# Design review: a nanobody against an excisionase family DNA-binding domain

This site asked a binder to cover nonpolar side chains, spread over helices and loops, while satisfying the exposed backbone groups and polar side chains among them. The target was an excisionase family DNA binding domain-containing protein, possibly a single domain of it, and the binder was a nanobody. All structures and binding outcomes described here came from computation, not measurement.

Target sequence: MDRLQEIMMAAENVTFSKNQSSALVGGRRRLERLAAEKKIAFIKTTDKKNGRWECKGSDVLRYAIPQNYTRA

Starting nanobody: QVQLQESGGGLVQPGGSLRLSCAASGFTSNVLIMSWVRQAPGEGREWVSSILTVDGSTYYADSVKGRFTIARDNVKNTLYLLMDSLKSDDTAVYYCARVTRDLFGLTVSWGQGTQVTVSS

Predicted structure:
């Protein structure tokens, strides 16, 4: 079973906030580009201005980058 | 490396309750998601529930909402699944899993499974 299939099985239906998603995919600019390209599905889940995003977890994890270890 | 060991399974009558535990040992880093996944006889694996480590948000499959509760204890490094109002359809091997992120990307670690049997 490949790694992506294991992730989808282990993380079905989870969602990440905009901030969490940004950290996972390597920055807000990249997140917003992937969302604009329809590669990461999201909805706004709050009535606040600049509304909070709820990004589809499987989409976010598909584009997640390795963690940067250099600042440790 | 992390090792996951489930416990708490067993034979229970319909309507009964069980608490599953998943103890983690060994070195762990950047755990993103902790999950329960089950596999009934003759079926594929079915996602049951997840908890996010960053904010504690919980998620449940529709088939278990209102009956199961996922929880964690960070001090003991243990994940729990509290199962109430059990039905025969809940009979399965229950696996815990962790999704972690490191310098090489995402990794999923699986436990060995614990059998839950709901039978009159």
């Amino acid at each position: 079973m490949d790694r992506l299939q294991e992730i989808m099985m282990a993380a079905e239906n989870v969602t990440f906030s905009k901030n969490q998603s940004s950290a996972l995919v390597g920055g807000r600019r990249r997140l917003e580009r992937l969302a604009a390209e329809k590669k990461i599905a999201f909805i706004k889940t709050t009535d606040k201005k600049n509304g909070r995003w709820e990004c589809k977890g499987s989409d976010v994890l598909r584009y997640a980058i390795p963690q940067n270890y250099t600042r440790a | 490396q992390v090792q996951l060991q489930e416990s708490g399974g067993g034979l229970v009558q319909p309507g009964g309750s069980l608490r599953l535990s998943c103890a983690a040992s060994g070195f762990t880093s950047n755990v993103l998601i902790m999950s329960w996944v089950r596999q009934a006889p003759g079926e594929g694996r079915e996602w049951v529930s997840s908890i996010l480590t960053v904010d504690g948000s919980t998620y449940y499959a529709d088939s278990v909402k209102g009956r199961f509760t996922i929880a964690r204890d960070n001090v003991k490094n243990t994940l729990y699944l509290l199962m109430d109002s059990l039905k025969s359809d809940d009979t399965a091997v229950y696996y815990c899993a962790r999704v972690t992120r490191d310098l090489f990307g995402l990794t999923v670690s699986w436990g060995q499974g614990t059998q839950v049997t709901v039978s009159s």

Residues are numbered sequentially along each chain, not by an antibody scheme. In the starting model, CDR2 faced target Val14 through Gln20, CDR1 reached Ala10, Phe16, Leu24 and Gln67, and CDR3 spanned the N-terminal helix and the stretch from Leu61 to Tyr69. The framework met target Glu6, Met9, Glu12 and Asn13. Each mutant was built from and compared with the incumbent, the best design up to that point.

## The CDR2 tip and the Leu61 patch

V54T increased predicted affinity. Binder Val54 had rested against target Gln20, whereas the similarly sized threonine hydrogen-bonded to it, probably a better match for an amide. Although binder Trp110 lost its hydrogen bond to target Glu6, this mutant became the incumbent.

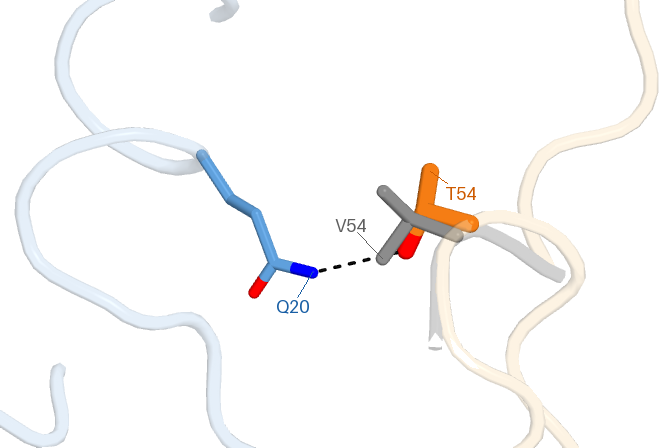
V54T beside target Gln20, with the old side chain in gray, the new one in orange and the target in blue. These views use one predicted model apiece and draw its polar contacts as dashes; the text goes by what most predictions agree on, which may be fewer bonds.

With T54L/L106T, predicted affinity increased, and both mutations were carried forward. Leu54 exchanged the hydrogen bond for packing against target Gln20 and Ala23. Thr106 kept leucine's contacts with target Ile7 and Leu61, gave up Ala64, and hydrogen-bonded to the Leu61 backbone. Threonine may suit a nonpolar patch edged by exposed backbone, but the pose shifted and neither mutation was tested alone.

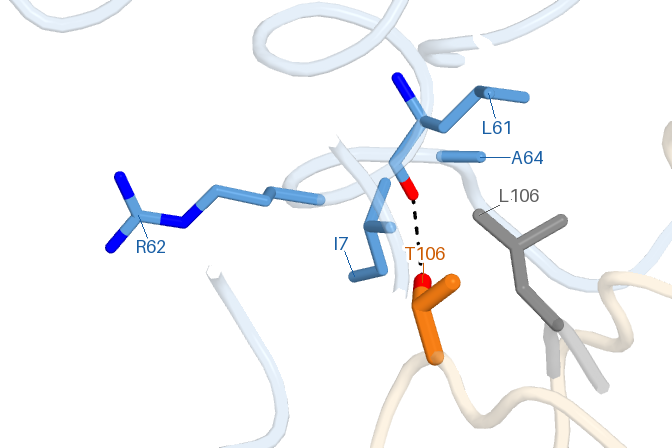
L106T among target Ile7, Leu61, Arg62 and Ala64.

L32F/L54H brought a large decrease in predicted affinity. Binder Leu32 had touched target Leu61, Ala64 and Gln67, of which phenylalanine retained only Leu61. His54 lost target Ala23 and only grazed Gln20. Either rigid ring could have fitted less well than the leucine it replaced.

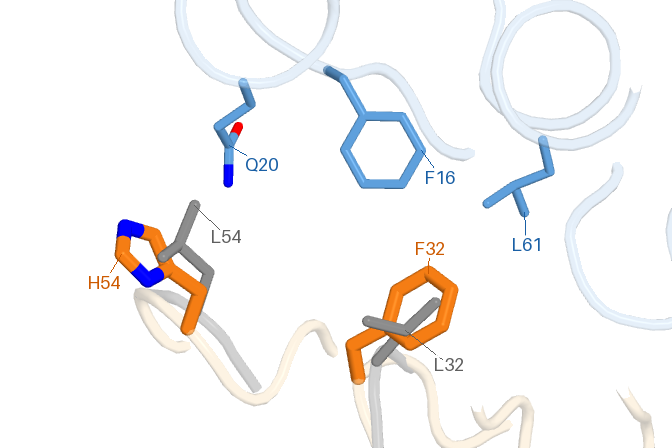
L32F/L54H near target Phe16, Gln20 and Leu61, with the old binder laid onto the new pose.

F104Q left predicted affinity about the same and was not kept. Binder Phe104 had hydrogen-bonded to target Arg3 through its own backbone, while glutamine made only marginal contact there. The aromatic ring apparently contributed little.

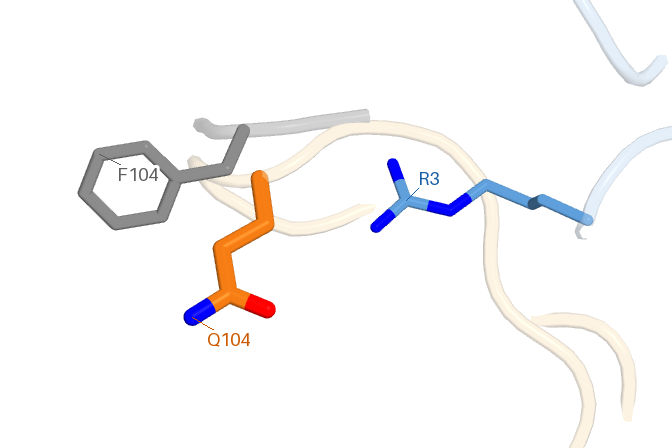
F104Q beside target Arg3.

## Around target Val14 and Phe16

For L52I/Y59W, predicted affinity decreased sharply. Ile52 still touched target Phe16 but traded Gln20 for Val14. Trp59 lay against target Val14 and Thr15, without tyrosine's Phe16 contact or its hydrogen bond to the Thr15 backbone. CDR3 also lost backbone hydrogen bonds to target Arg3. Altered branching at 52, the larger ring at 59, or both may have been responsible.

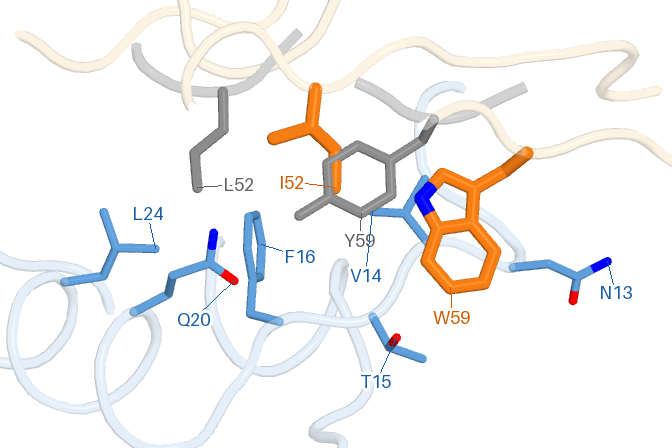
L52I/Y59W with target Val14, Thr15, Phe16 and Gln20.

I33L/T106V made no appreciable difference to predicted affinity, so the incumbent stayed. Leu33 kept target Leu61 but touched Ala11 in place of Val14 and Phe16. Val106, lacking a hydroxyl, lost the hydrogen bond to the target's Leu61 backbone and sat against Ile7 and Arg62. That bond may have been dispensable, or the two mutations may have offset each other.

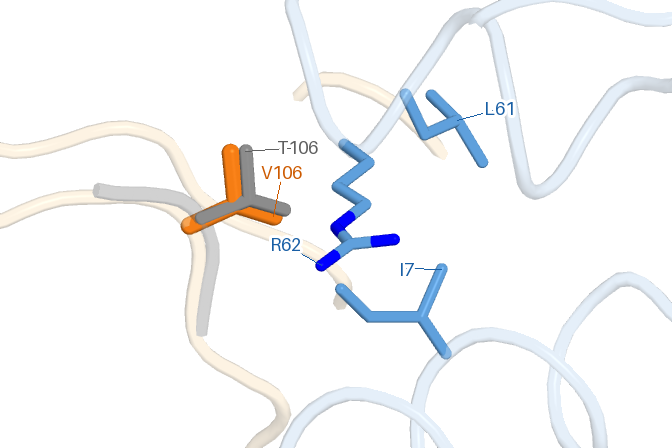
T106V among target Ile7, Leu61 and Arg62.

## CDR3 along the N-terminal helix

G105E/T107Y greatly decreased predicted affinity. Both original residues had only brushed target Arg3; now Glu105 formed a salt bridge with it and Tyr107 lay against it. However, the pose shifted, and CDR1 lost contacts with target Leu61, Pro66 and Gln67. Glycine may have allowed a loop shape worth more than the new charge pair, though its role was not isolated.

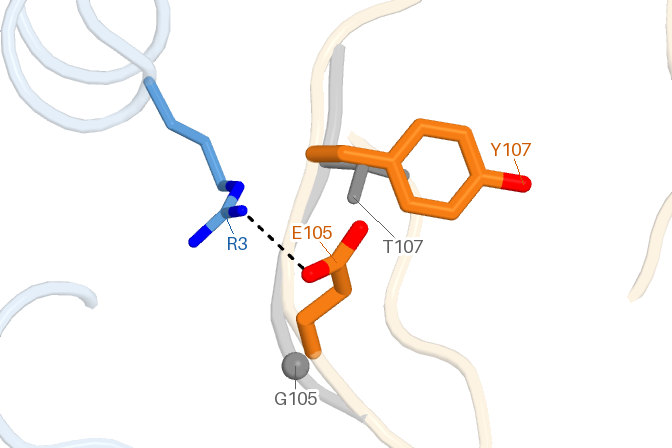
G105E/T107Y around target Arg3, with the old binder superimposed on the new pose.

T106W decreased predicted affinity. Tryptophan still touched target Leu61 but lost threonine's Ile7 contact and the hydrogen bonds to Arg3 and Leu61. The pose moved, and binder Asn30 lost its contact with target Pro66 and its hydrogen bond to Gln67, suggesting that the bulky indole was accommodated at CDR1's expense.

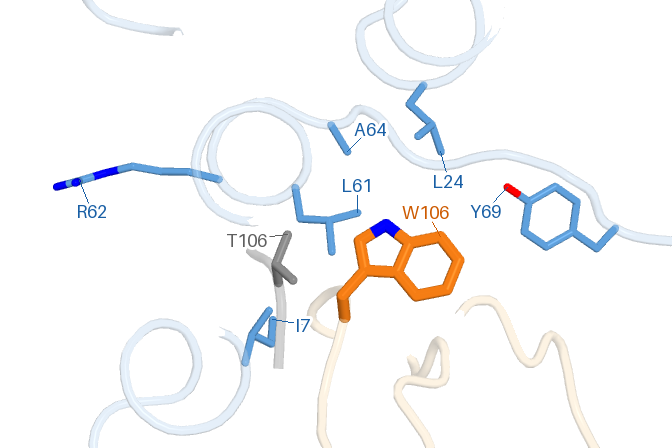
T106W near target Ile7, Leu61, Arg62 and Ala64.

## The central face and the C-terminal loop

L52F caused a steep decrease in predicted affinity. Leu52, in CDR2, had nestled against target Phe16 and Gln20. The mutant could not be placed reliably on the target, so no new contacts explained the result; crowding by the ring was only a possibility.

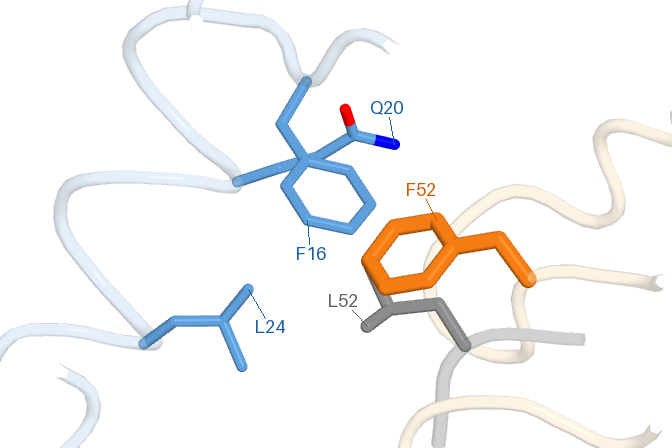
L52F with target Phe16, Gln20 and Leu24.

After G26F, predicted affinity was essentially unchanged, and glycine was retained. This CDR1 position had scarcely reached target Ala72, and phenylalanine found no stable partner. It probably lay too far toward the edge for added nonpolar surface to help.

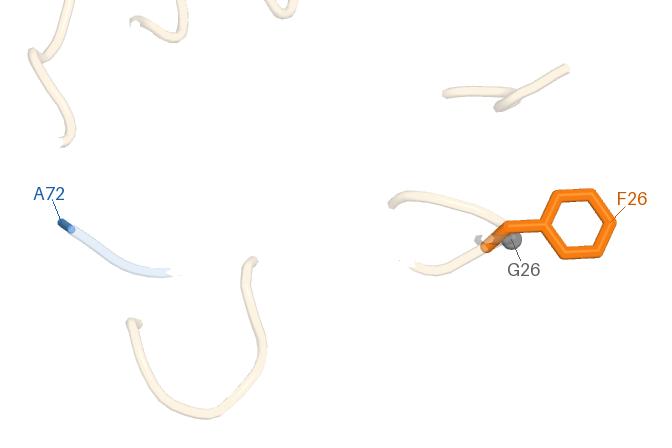
G26F and target Ala72.

The CDR3 mutant R101N/F104D showed decreased predicted affinity. Binder Arg101 had stretched along target Ala64, Ile65 and Pro66, hydrogen-bonding to the Ala64 backbone. The shorter asparagine bonded to the Ile65 backbone and touched Gln67 instead. Asp104 lost the backbone hydrogen bond to target Arg3 and made no lasting contact, despite their opposite charges. Either change could have carried the cost.

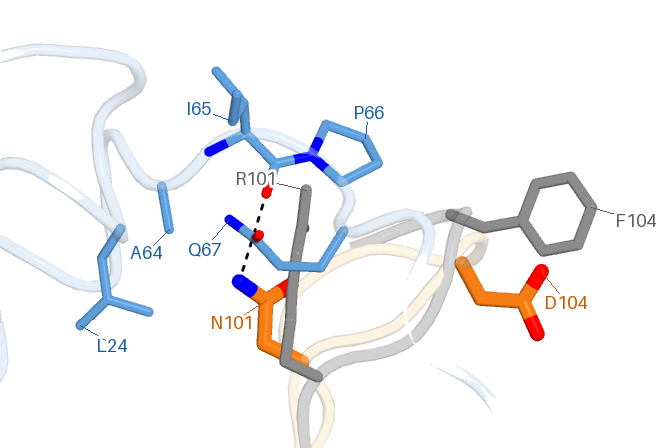
R101N/F104D near target Ala64, Ile65, Pro66 and Gln67, with the old binder laid onto the new pose.

With S35E, predicted affinity decreased greatly. Ser35, at the end of CDR1, had hydrogen-bonded to the backbone of target Ala10. Glutamate kept only the packing contact, while binder Trp47 lost its own bond to that backbone and binder Arg45 left target Met9. A carboxylate cannot donate a hydrogen bond to a carbonyl, and its size and charge were probably unwelcome here.

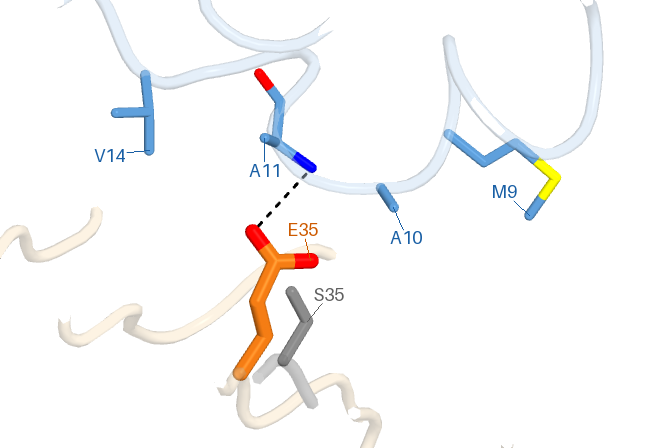
S35E among target Met9, Ala10, Ala11 and Val14.

## The Gln20 helix and the surface under CDR3

D55Q/T106W led to a decrease in predicted affinity. In CDR2, glutamine gave up aspartate's hydrogen bond to target Gln20 and hardly reached Ser17. Trp106 this time preserved threonine's contacts and added packing with target Arg3, yet the pose again shifted and CDR1 lost contacts. Since T106W alone had also lowered predicted affinity, the effect of D55Q remained unclear.

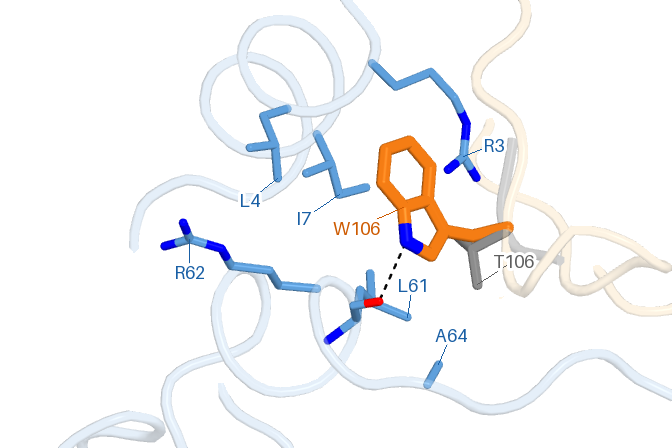
T106W near target Arg3, Ile7 and Leu61, with the old binder overlaid on the new pose.

R101F decreased predicted affinity. The ring covered target Ala64, Ile65 and Pro66, as arginine had, and also reached Leu24 and Tyr69. It could not hydrogen-bond to the Ala64 backbone, however, and the pose shifted with a loss of CDR1 contacts. Broader nonpolar coverage apparently did not compensate.

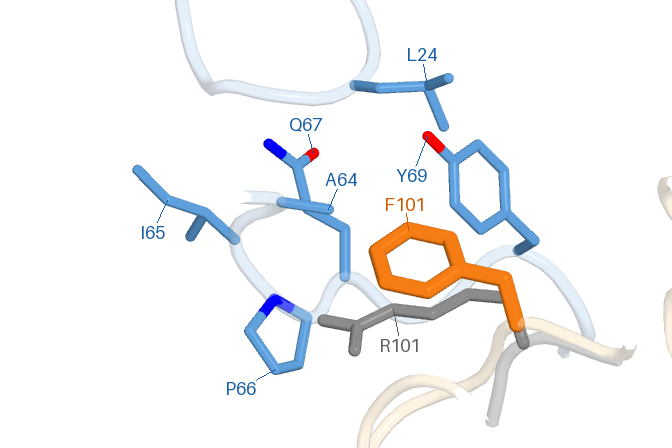
R101F with target Leu24, Ala64, Ile65, Pro66 and Tyr69, the old binder laid onto the new pose.

For L52I/V108L, the decrease in predicted affinity was large. Binder Leu52 had contacted target Phe16 and Gln20, and binder Val108 had leaned on target Glu6 and Ile7. No dependable pose emerged to show what replaced those contacts. Both mutants containing L52I had fared badly, which cast suspicion on it without isolating it.

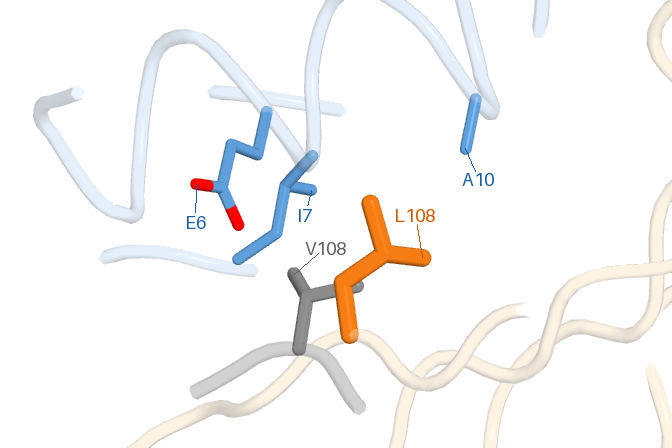
V108L beside target Glu6, Ile7 and Ala10.

L54F/T106Y sharply decreased predicted affinity. Phe54 kept target Gln20 but touched Leu24 instead of Ala23. Tyr106 added target Ala64 while losing the hydrogen bond to the Leu61 backbone, and binder Trp47 lost its bond to target Ala10. Excess bulk at either position was a plausible cause, consistent with the earlier ring substitutions.

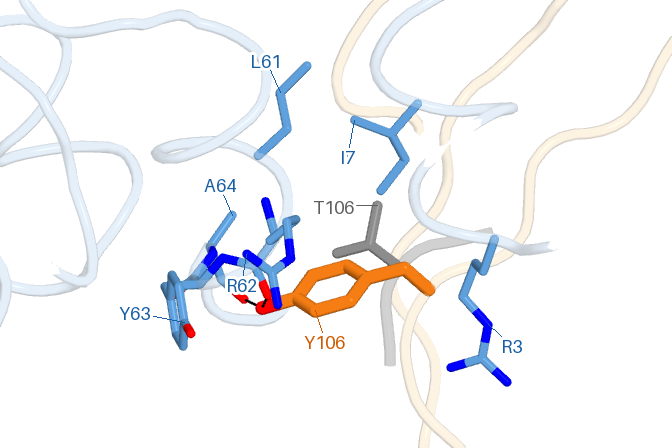
T106Y among target Arg3, Ile7, Leu61 and Ala64.

V99Y produced a large decrease in predicted affinity. Val99, at the base of CDR3, had only skimmed target Ala10 and Leu61, whereas tyrosine pressed against Ile7 and Leu61. The ring may have displaced its neighbors: binder Leu32 lost target Ala64, and binder Phe104 and Thr106 lost hydrogen bonds to target Arg3 and Leu61, respectively.

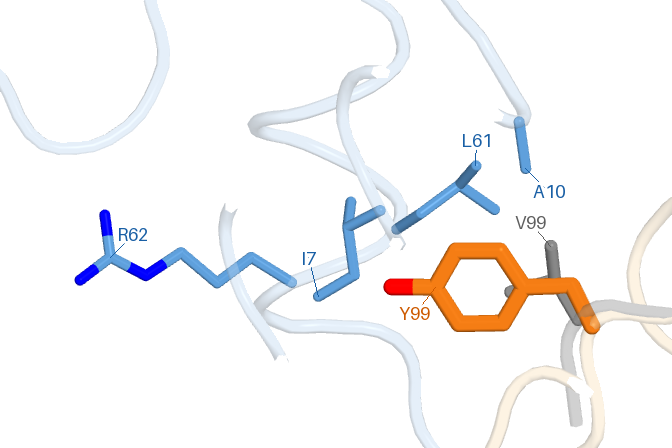
V99Y among target Ile7, Ala10, Leu61 and Arg62.

## Target Ala11 and Tyr69

I33L/T53V increased predicted affinity and became the incumbent. In CDR1, Leu33 touched target Ala11 in place of Val14, Phe16 and Leu61. In CDR2, Thr53 had lacked a steady partner, but the nonpolar valine met target Tyr69. Binder Val99 and Thr107 also settled against target Leu61 and Arg3, although some contacts elsewhere were lost. The earlier neutral result with I33L/T106V hinted that T53V mattered, but neither mutation was tested alone.

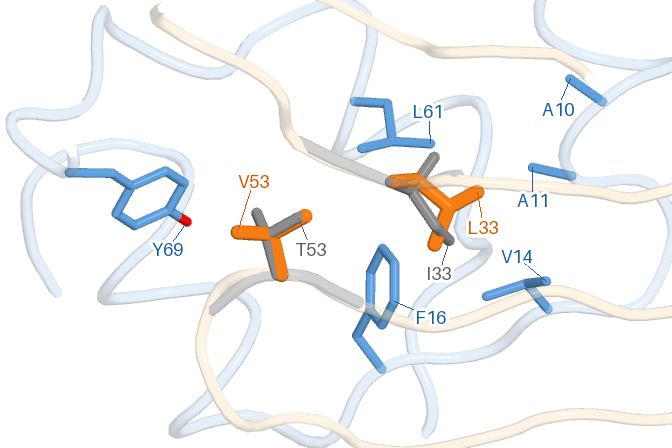
I33L/T53V with target Ala11, Val14, Phe16, Leu61 and Tyr69.

## The interface as a whole

The best design carried I33L/T53V/V54L/L106T, with a large increase in predicted affinity over the start.

Final nanobody: QVQLQESGGGLVQPGGSLRLSCAASGFTSNVLLMSWVRQAPGEGREWVSSILVLDGSTYYADSVKGRFTIARDNVKNTLYLLMDSLKSDDTAVYYCARVTRDLFGTTVSWGQGTQVTVSS

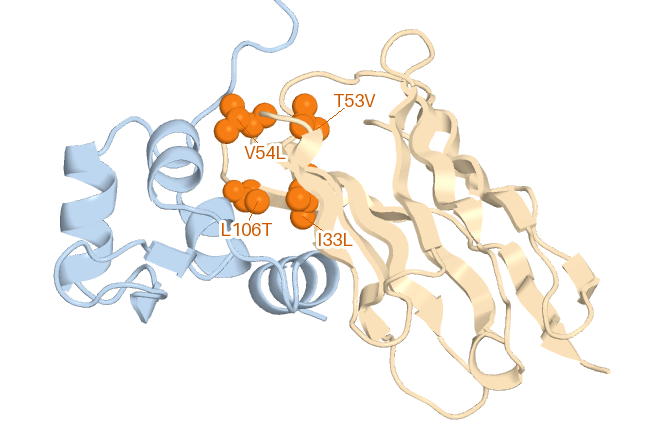
The final complex, with the target in pale blue, the binder in pale orange and side chains that differ from the start as orange spheres.

The predictions favored aliphatic side chains over the target's nonpolar surface: binder Leu52 against Phe16 and Leu24, Leu32 against Leu61 and Ala64, and a compact Val99 beside Leu61. Binder Leu33, Val53 and Leu54 fitted this pattern, though each arrived in a pair. Framework Val37, Arg45, Trp47 and Trp110 covered the region from target Glu6 to Val14 and were never varied.

Where the target exposed its backbone, the predictions favored hydrogen-bond donors: binder Ser35 at Ala10 and Arg101 at Ala64. Position 106 was best served by a small residue, with threonine bonding to target Leu61 and valine tolerated alongside I33L. Binder positions 26 and 104 each accepted a single mutation without benefit.

The predictions disfavored glutamate at binder position 35 and the aromatic rings tried at 52, 99, 101 and 106. On weaker evidence from paired mutations, they also disfavored rings at 32 and 54, isoleucine at 52, and G105E/T107Y. Overall, they favored modestly sized replacements that preserved the surrounding contacts over bulky ones that gained a local contact while disturbing the rest of the interface.